Our starting design is an 83-residue helical minibinder, and it has no well-defined place to sit: the calculation cannot settle how it meets the target. That target is a HEPN AbiU2-like domain-containing protein from Bradyrhizobium, possibly just one domain of it. Every structure and binding outcome here is a prediction, untested by experiment.

Here is the target: MSEEANLSPHDRTLYEKLYASHGDITIASSCAAFILKKGWHSYSFFRRGSVVIQQIAFTTTMIVAYARPFAGGRGNIDFPKRLLQYDEDEKALHARLLQLRNQEYAHSDASTISVRPLKGSLVTSIHTMRDISFQPPELRLFLEMTAGLGARIQQRLEEIRLKG

And here is the starting binder: DENEEFTEEDVEEFLGFLRNMLIILKKAYERGYDDNRDEIKYLAKVFMALLEILIPLVKNEEQRKKAKELLEEYEEFYKELES

Modelled complex:
């Protein structure tokens, strides 16, 4: 990305934010697609512990990765809200994902994570994520939502690149 | 049945996912987009915990070795995140 040397400080920061955000959205989308493919969206308590462990990993990653672009921070800019362009159902899902991430992040850190083998019927307990599941219609909406957002991010990245 | 079984294919896909995630998390850390550094630490710790649970459940010897190696790489990364 040698073009970064020719951008204003603001455009460079925006470009880097959008580039990282596209990666995060792609990861989240991939997790949702994988959850749908494996059928990990229902009845987590009826599944073997190894499946529950994997379901937790992909669901956690989906939520956290999706939310990363929208988290504020020192030395960073806000994600350009005009790129979201969500309909009412997508806005609701977006808000739910951010709420889940904020609730999970506020109540947990790495030291509070506890995972037990399912041998002997113990339920895997990652306190903040174990009871969260998304149904197939929600996952399909999420896939459409993130595909659209990813495309709009890529378009904006190209516009910035051409400016420089 | 497939939803209840932990197949060699599922293990391979999961290890591939975690390998890719380690690469992505390391790149995010190196680029200095640290406003979510705690989230990088959180994901790394979740994946380490899940690998610790997964390893004894993996019957295939080569996959178990890969999982152990990946866990060690995550542990090294996590130490760097804490420093």
């Amino acid at each position: 990305m040698s073009e970064e040397a020719n951008l204003s400080p603001h455009d460079r920061t925006l470009y880097e934010k959008l580039y990282a955000s596209h990666g995060d959205i792609t990861i989240a989308s991939s997790c949702a697609a994988f959850i749908l493919k494996k059928g990990w969206h229902s009845y987590s308590f009826f599944r073997r512990g190894s499946v529950v462990i994997q379901q937790i990993a992909f669901t956690t990653t989906m939520i956290v990765a999706y939310a990363r672009p929208f988290a504020g921070g020192r030395g960073n800019i806000d994600f350009p809200k005009r790129l979201l362009q969500y309909d009412e159902d997508e806005k609701a899902l977006h808000a739910r994902l951010l709420q889940l991430r904020n609730q999970e992040y506020a109540h947990s850190d790495a030291s509070t994570i506890s995972v037990r083998p399912l041998k002997g019927s113990l339920v895997t307990s990652i306190h903040t994520m174990r009871d969260i599941s998304f149904q197939p219609p929600e996952l399909r909406l999420f896939l459409e939502m993130t595909a659209g957002l990813g495309a709009r991010i890529q378009q904006r990245l190209e516009e910035i690149r051409l400016k420089g | 049945d497939e939803n209840e079984e932990f197949t060699e294919e599922d293990v391979e896909e999961f290890l591939g996912f975690l390998r890719n995630m380690l690469i992505i998390l390391k790149k995010a850390y190196e680029r200095g987009y640290d406003d979510n550094r705690d989230e990088i630490k959180y994901l790394a710790k979740v994946f380490m915990a899940l690998l610790e649970i997964l390893i004894p459940l993996v019957k295939n010897e080569e996959q178990r070795k890969k999982a152990k190696e990946l866990l060690e790489e995550y542990e090294e990364f996590y130490k760097e995140l804490e420093s």

We edit the binder and compare each variant with the current lead, the best design so far.

## Positions 17 and 33

We begin with phenylalanine 17 to glycine and tyrosine 33 to phenylalanine. Predicted binding is reduced. Neither design docks convincingly, so contacts offer no explanation. Glycine may destabilize the binder's first helix, but we cannot separate that from the loss of a hydroxyl in the loop.

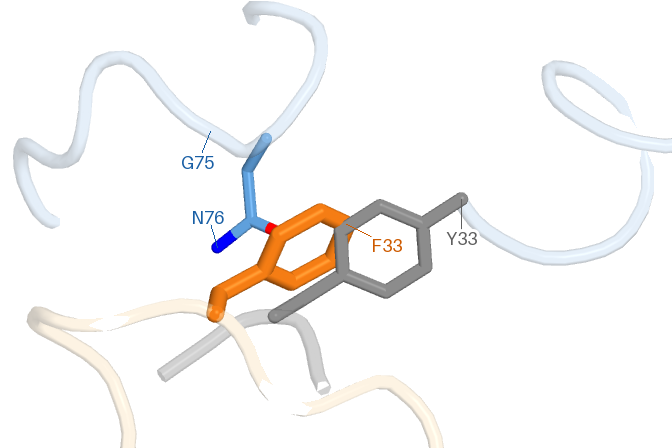
Tyrosine 33 to phenylalanine near target Gly75 and Asn76, with the old binder laid onto the new pose, the old side chain gray, the new one orange and target residues blue. Each close-up shows one of several predicted models, with close polar atoms joined by dashes; the text counts only contacts that most of the models share.

## Positions 5 and 38

Next come glutamate 5 to tryptophan, in a loop, and aspartate 38 to tryptophan, in the second helix. The predicted effect is negative. Two large aromatic side chains replace two acids, yet the binder's placement stays uncertain.

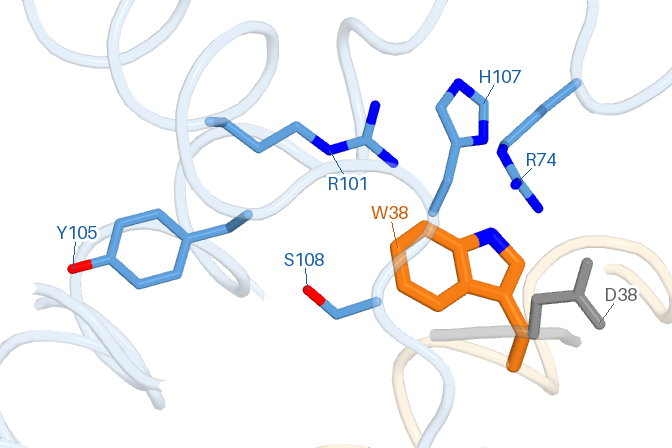
Aspartate 38 to tryptophan, with target Arg74, Arg101 and Tyr105.

## Positions 39 and 49

Glutamate 39 to tyrosine and alanine 49 to leucine together make a poorer predicted binder. Both add bulk to the second helix, and the first removes a charge. With no reliable interface, we cannot tell which matters.

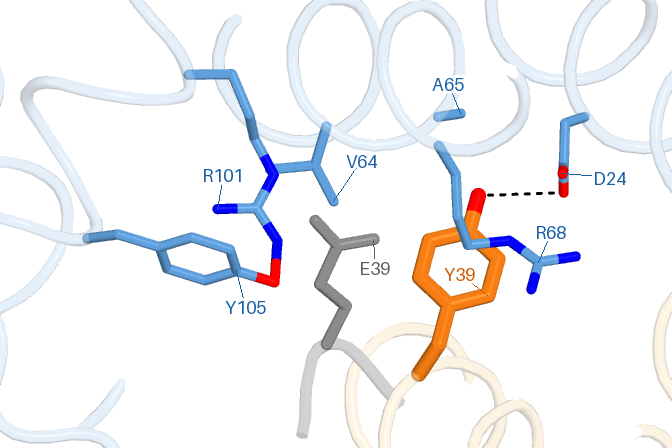
Glutamate 39 to tyrosine, with target Val64, Arg68, Arg101 and Tyr105.

## Positions 5 and 31

This variant combines two loop edits, glutamate 5 to lysine and arginine 31 to alanine. It is disfavored by the calculation. One charge is reversed and another removed, but there are still no dependable contacts to interpret.

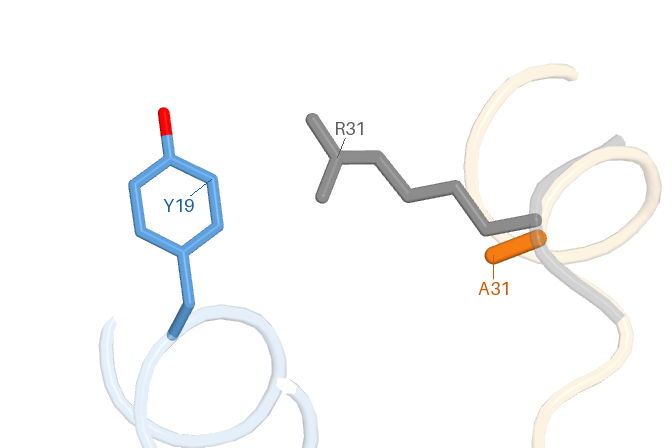
Arginine 31 to alanine, with target Tyr19.

## Position 49

Now we take alanine 49 to leucine alone, and predicted binding is reduced. The larger side chain is therefore unfavorable by itself in the starting design, although the unresolved docking cannot show why.

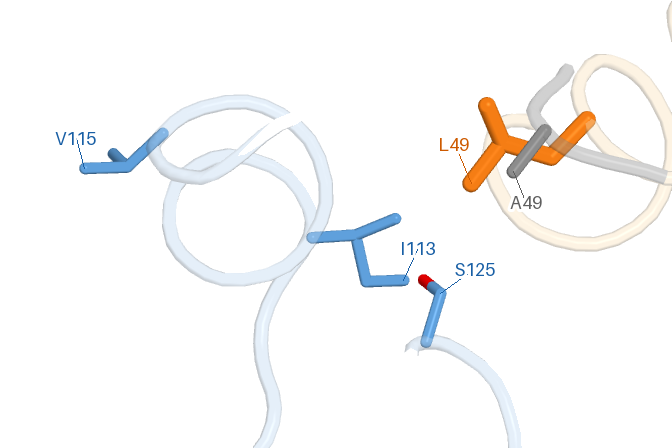
Alanine 49 to leucine, with target Ile113, Val115 and Ser125.

## Position 47

With phenylalanine 47 to tyrosine, predicted binding is essentially unchanged. This variant does find a defined position, in which the new tyrosine on the second helix hydrogen-bonds to target Thr61. A plausible hydrogen bond need not bring an overall gain, and the starting design remains the current lead.

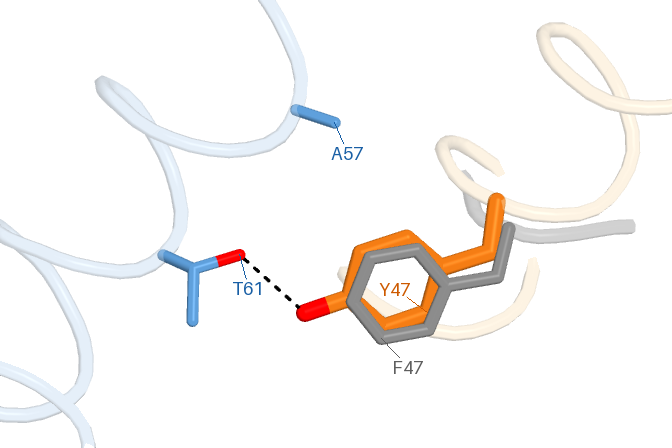
Phenylalanine 47 to tyrosine, with target Ala57 and Thr61.

## Position 45

Lysine 45 to glutamate gives a variant predicted to bind more weakly. The edit reverses a charge on the second helix, but neither side chain has a trustworthy partner, so the cause is unclear.

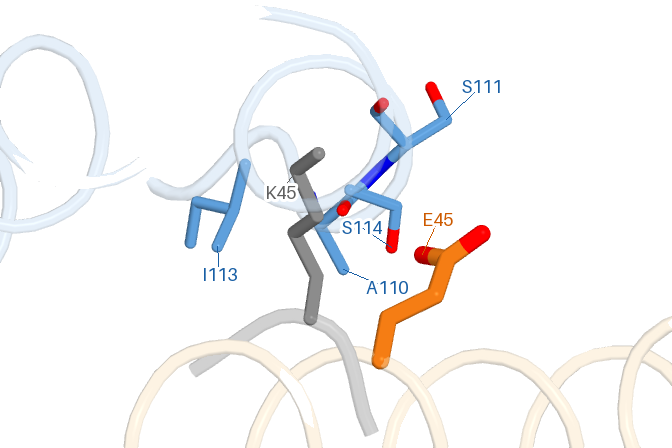
Lysine 45 to glutamate, with target Ala110 and Ile113.

## Position 10

Then we try aspartate 10 to glutamate, and predicted binding is improved. Where the docking was uncertain, Glu10 on the binder's first helix now forms a salt bridge with target Arg48 and a hydrogen bond to target Ser50. The charge is the same, so the extra methylene probably supplies the reach. This variant becomes the current lead.

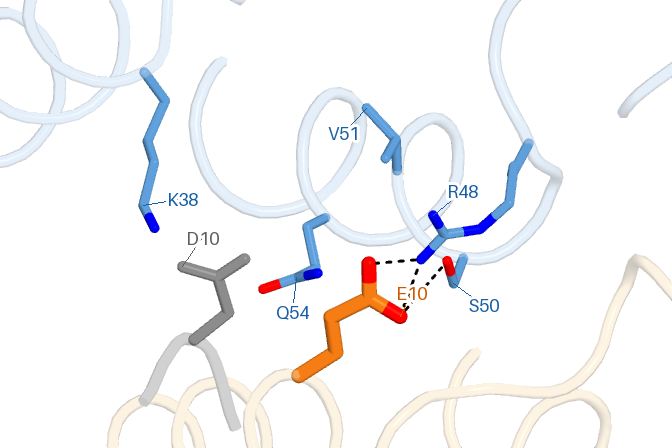
Aspartate 10 to glutamate, with target Arg48 and Ser50.

## Position 46

Valine 46 to alanine has a strongly negative predicted effect. In the current lead, this valine on the second helix rests against target Ile113. With alanine, the binder no longer has a clear placement. The two missing methyl groups likely fill an important hydrophobic space.

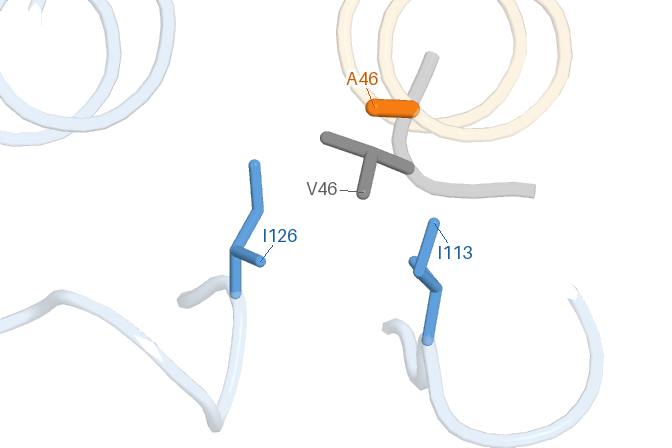
Valine 46 to alanine, with target Ile113 and Ile126.

## Position 35

Aspartate 35 to isoleucine is disfavored by the calculation. The binder's aspartate only grazes the target loop at Ala71, Gly72 and Gly73, yet the variant's docking becomes uncertain. Such light contact explains little; perhaps a branched, hydrophobic residue suits the binder's own loop poorly.

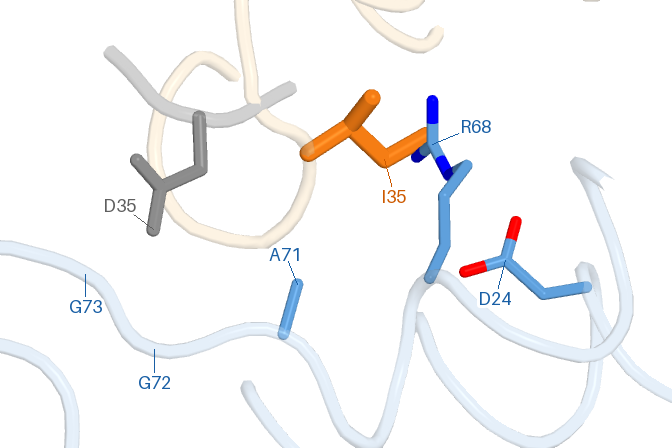
Aspartate 35 to isoleucine, with the variant laid onto the earlier design's pose beside target Ala71, Gly72 and Gly73.

## Positions 33 and 43

Here we pair tyrosine 33 to glycine with leucine 43 to valine. The variant is predicted to bind much more weakly. In the current lead, Tyr33 lies against target Asn76, and Leu43 against target Thr60 and Val64. The variant has no settled interface. Both edits remove packing surface, and either could be responsible.

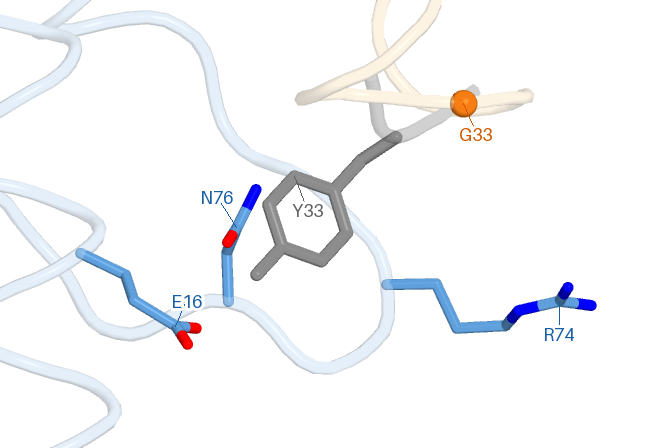
Tyrosine 33 to glycine, with the variant laid onto the earlier design's pose near target Glu16, Arg74 and Asn76.

## Positions 14 and 39

Phenylalanine 14 to asparagine, together with glutamate 39 to aspartate, reduces predicted binding. The binder's Phe14 covers target Ile53, Gln54 and Ala57. Its Glu39 forms a salt bridge with target Arg101 and touches Val64, Arg68 and Tyr105. After the edits, no docking is reliable. Asparagine seems a poor match for a largely nonpolar patch, but the shorter acid might also contribute.

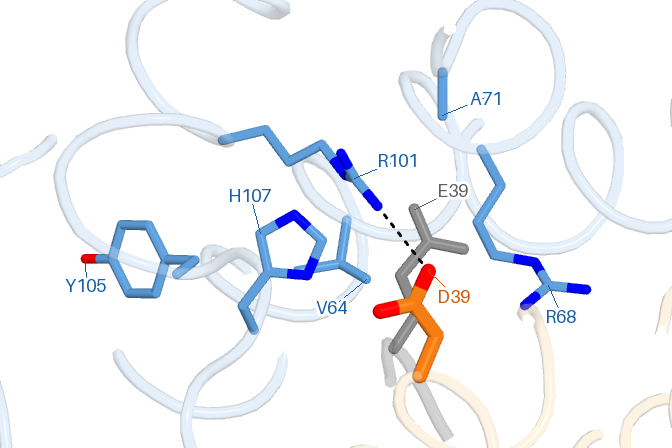
Glutamate 39 to aspartate, with target Val64, Arg68, Arg101 and Tyr105.

## Positions 3 and 39

Now asparagine 3 to glutamate accompanies glutamate 39 to aspartate, and predicted binding is greatly improved. The binder's Asn3 only brushed target Arg48, and Glu3 has no lasting contact. Asp39 still touches target Val64, but its salt bridge moves from Arg101 to Arg68, and it gains a backbone hydrogen bond to Tyr105. Elsewhere, binder Tyr33 gains a hydrogen bond to target Glu16, and binder Leu50 meets target Ile56.

The shorter acid may fit this arginine-lined site well, though neither edit is tested alone. The result also suggests that replacing Phe14 hurt the previous variant. We carry both edits into the current lead.

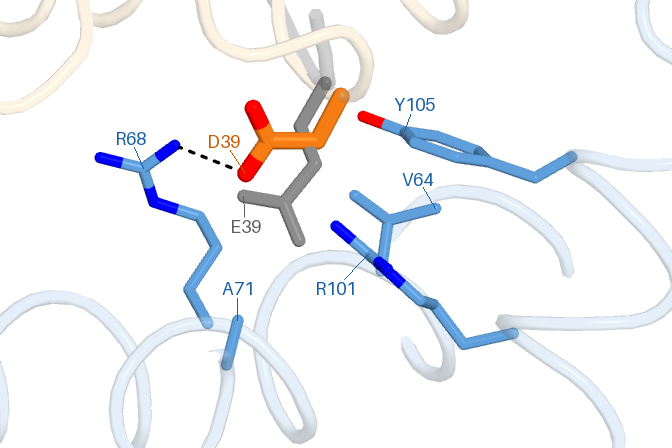
Glutamate 39 to aspartate, with target Arg68, Arg101 and Tyr105.

## Positions 14 and 42

Phenylalanine 14 to lysine plus tyrosine 42 to histidine makes a far poorer predicted binder. In the current lead, Phe14 still covers target Ile53, Gln54 and Ala57. Tyr42 nestles against target Thr60, Val64, Tyr105 and Ser108, and hydrogen-bonds to Glu104. The variant loses its defined placement. Lysine brings charge to a nonpolar patch and histidine has less reach than tyrosine, so both edits are suspects.

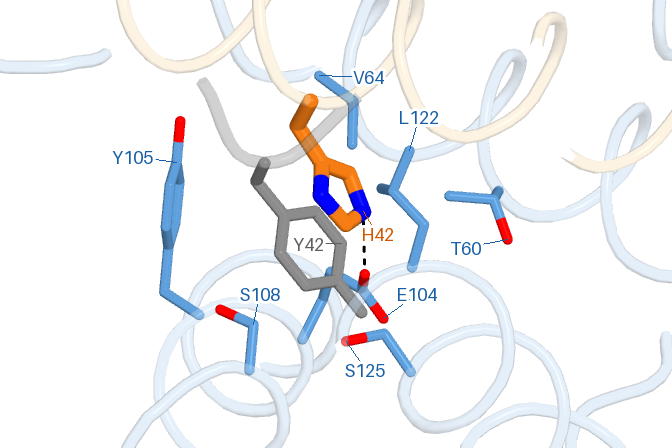
Tyrosine 42 to histidine, with target Thr60, Val64, Glu104 and Tyr105.

## Positions 38 and 39

With aspartate 38 to glutamate and aspartate 39 to arginine, predicted binding drops sharply. The binder's Asp38 has only a glancing contact with target Tyr105, whereas Asp39 holds the salt bridge to Arg68. The variant cannot be placed with confidence. Repulsion between the new arginine and target Arg68 and Arg101 is the likelier cause, although it is not isolated.

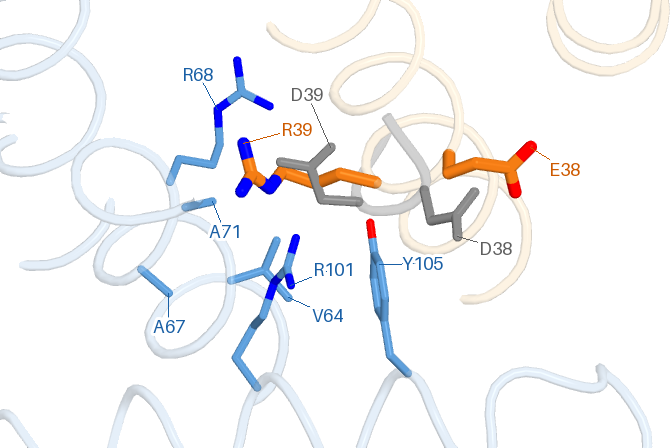
Aspartate 39 to arginine and aspartate 38 to glutamate, with the variant laid onto the earlier design's pose near target Arg68, Arg101 and Tyr105.

## Positions 33 and 43

We now take tyrosine 33 to leucine and leucine 43 to isoleucine. The variant is predicted to bind more tightly. Leu33 gives up the tyrosine's hydrogen bond to target Glu16 and its contact with Asn76, and simply leans against Glu16. Ile43 keeps target Val64 and trades Thr60 for Thr61 and Ala65.

The whole binder shifts. Its Glu13 gains a salt bridge with target Lys37, and its Phe17 meets target Ser30. Binder Phe14 leaves target Ile53 and Ala57 and reaches Phe58, while binder Phe6 also leaves Ile53. Unlike glycine and valine earlier, these replacements retain substantial hydrophobic bulk, which may let the interface reseat. We cannot credit either alone, and both are kept.

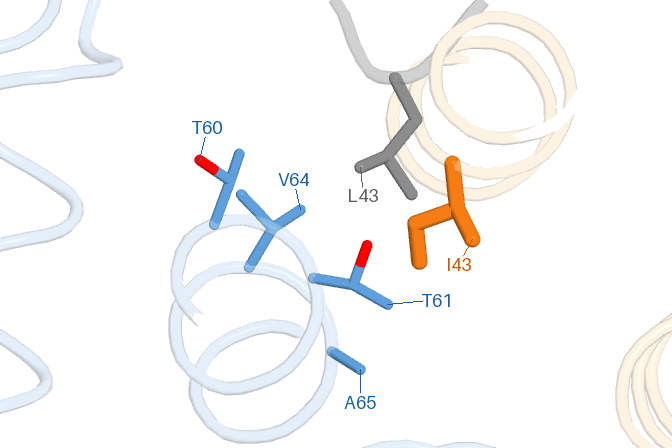
Leucine 43 to isoleucine, with target Thr60, Thr61, Val64 and Ala65.

## What this target wants

That last variant is the best overall, a far better predicted binder than the start, with a confidently modelled interface. It carries Glu3, Glu10, Leu33, Asp39 and Ile43.

Its sequence is: DEEEEFTEEEVEEFLGFLRNMLIILKKAYERGLDDNRDDIKYIAKVFMALLEILIPLVKNEEQRKKAKELLEEYEEFYKELES

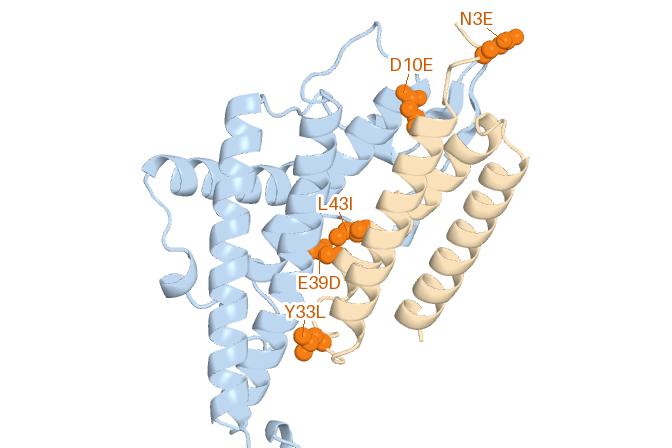
The final complex, with the target pale blue, the binder pale orange and the side chains that differ from the start as orange spheres.

The predictions favor a hydrophobic center built from two binder helices. On the first, Phe14, Phe17 and Leu18 gather around target Phe58, while Met21, Ile24 and Leu25 cover target Ile27. On the second, Tyr42 and Ile43 meet target Val64, Val46 meets Ala57, Ile113 and Ile126, and Phe47 and Leu50 also reach Phe58. The calculation favors keeping these side chains large or branched, with the most direct evidence at position 46.

Around that center, the predictions favor acids facing the target's basic residues. Binder Glu10 reaches Arg48, and outperforms the shorter aspartate in a single edit. Binder Glu13 pairs with Lys37 and Lys38. Binder Asp39 sits between two arginines, and in the final model forms a salt bridge with Arg101 while lying against Arg68.

The single edits the predictions advise against are alanine at binder position 46 and isoleucine at 35, along with glutamate at 45 and leucine at 49 in the starting design. From paired edits, and so less firmly, they discourage a polar or charged residue at 14, a positive charge at 39, histidine at 42, and combining glycine at 33 with valine at 43.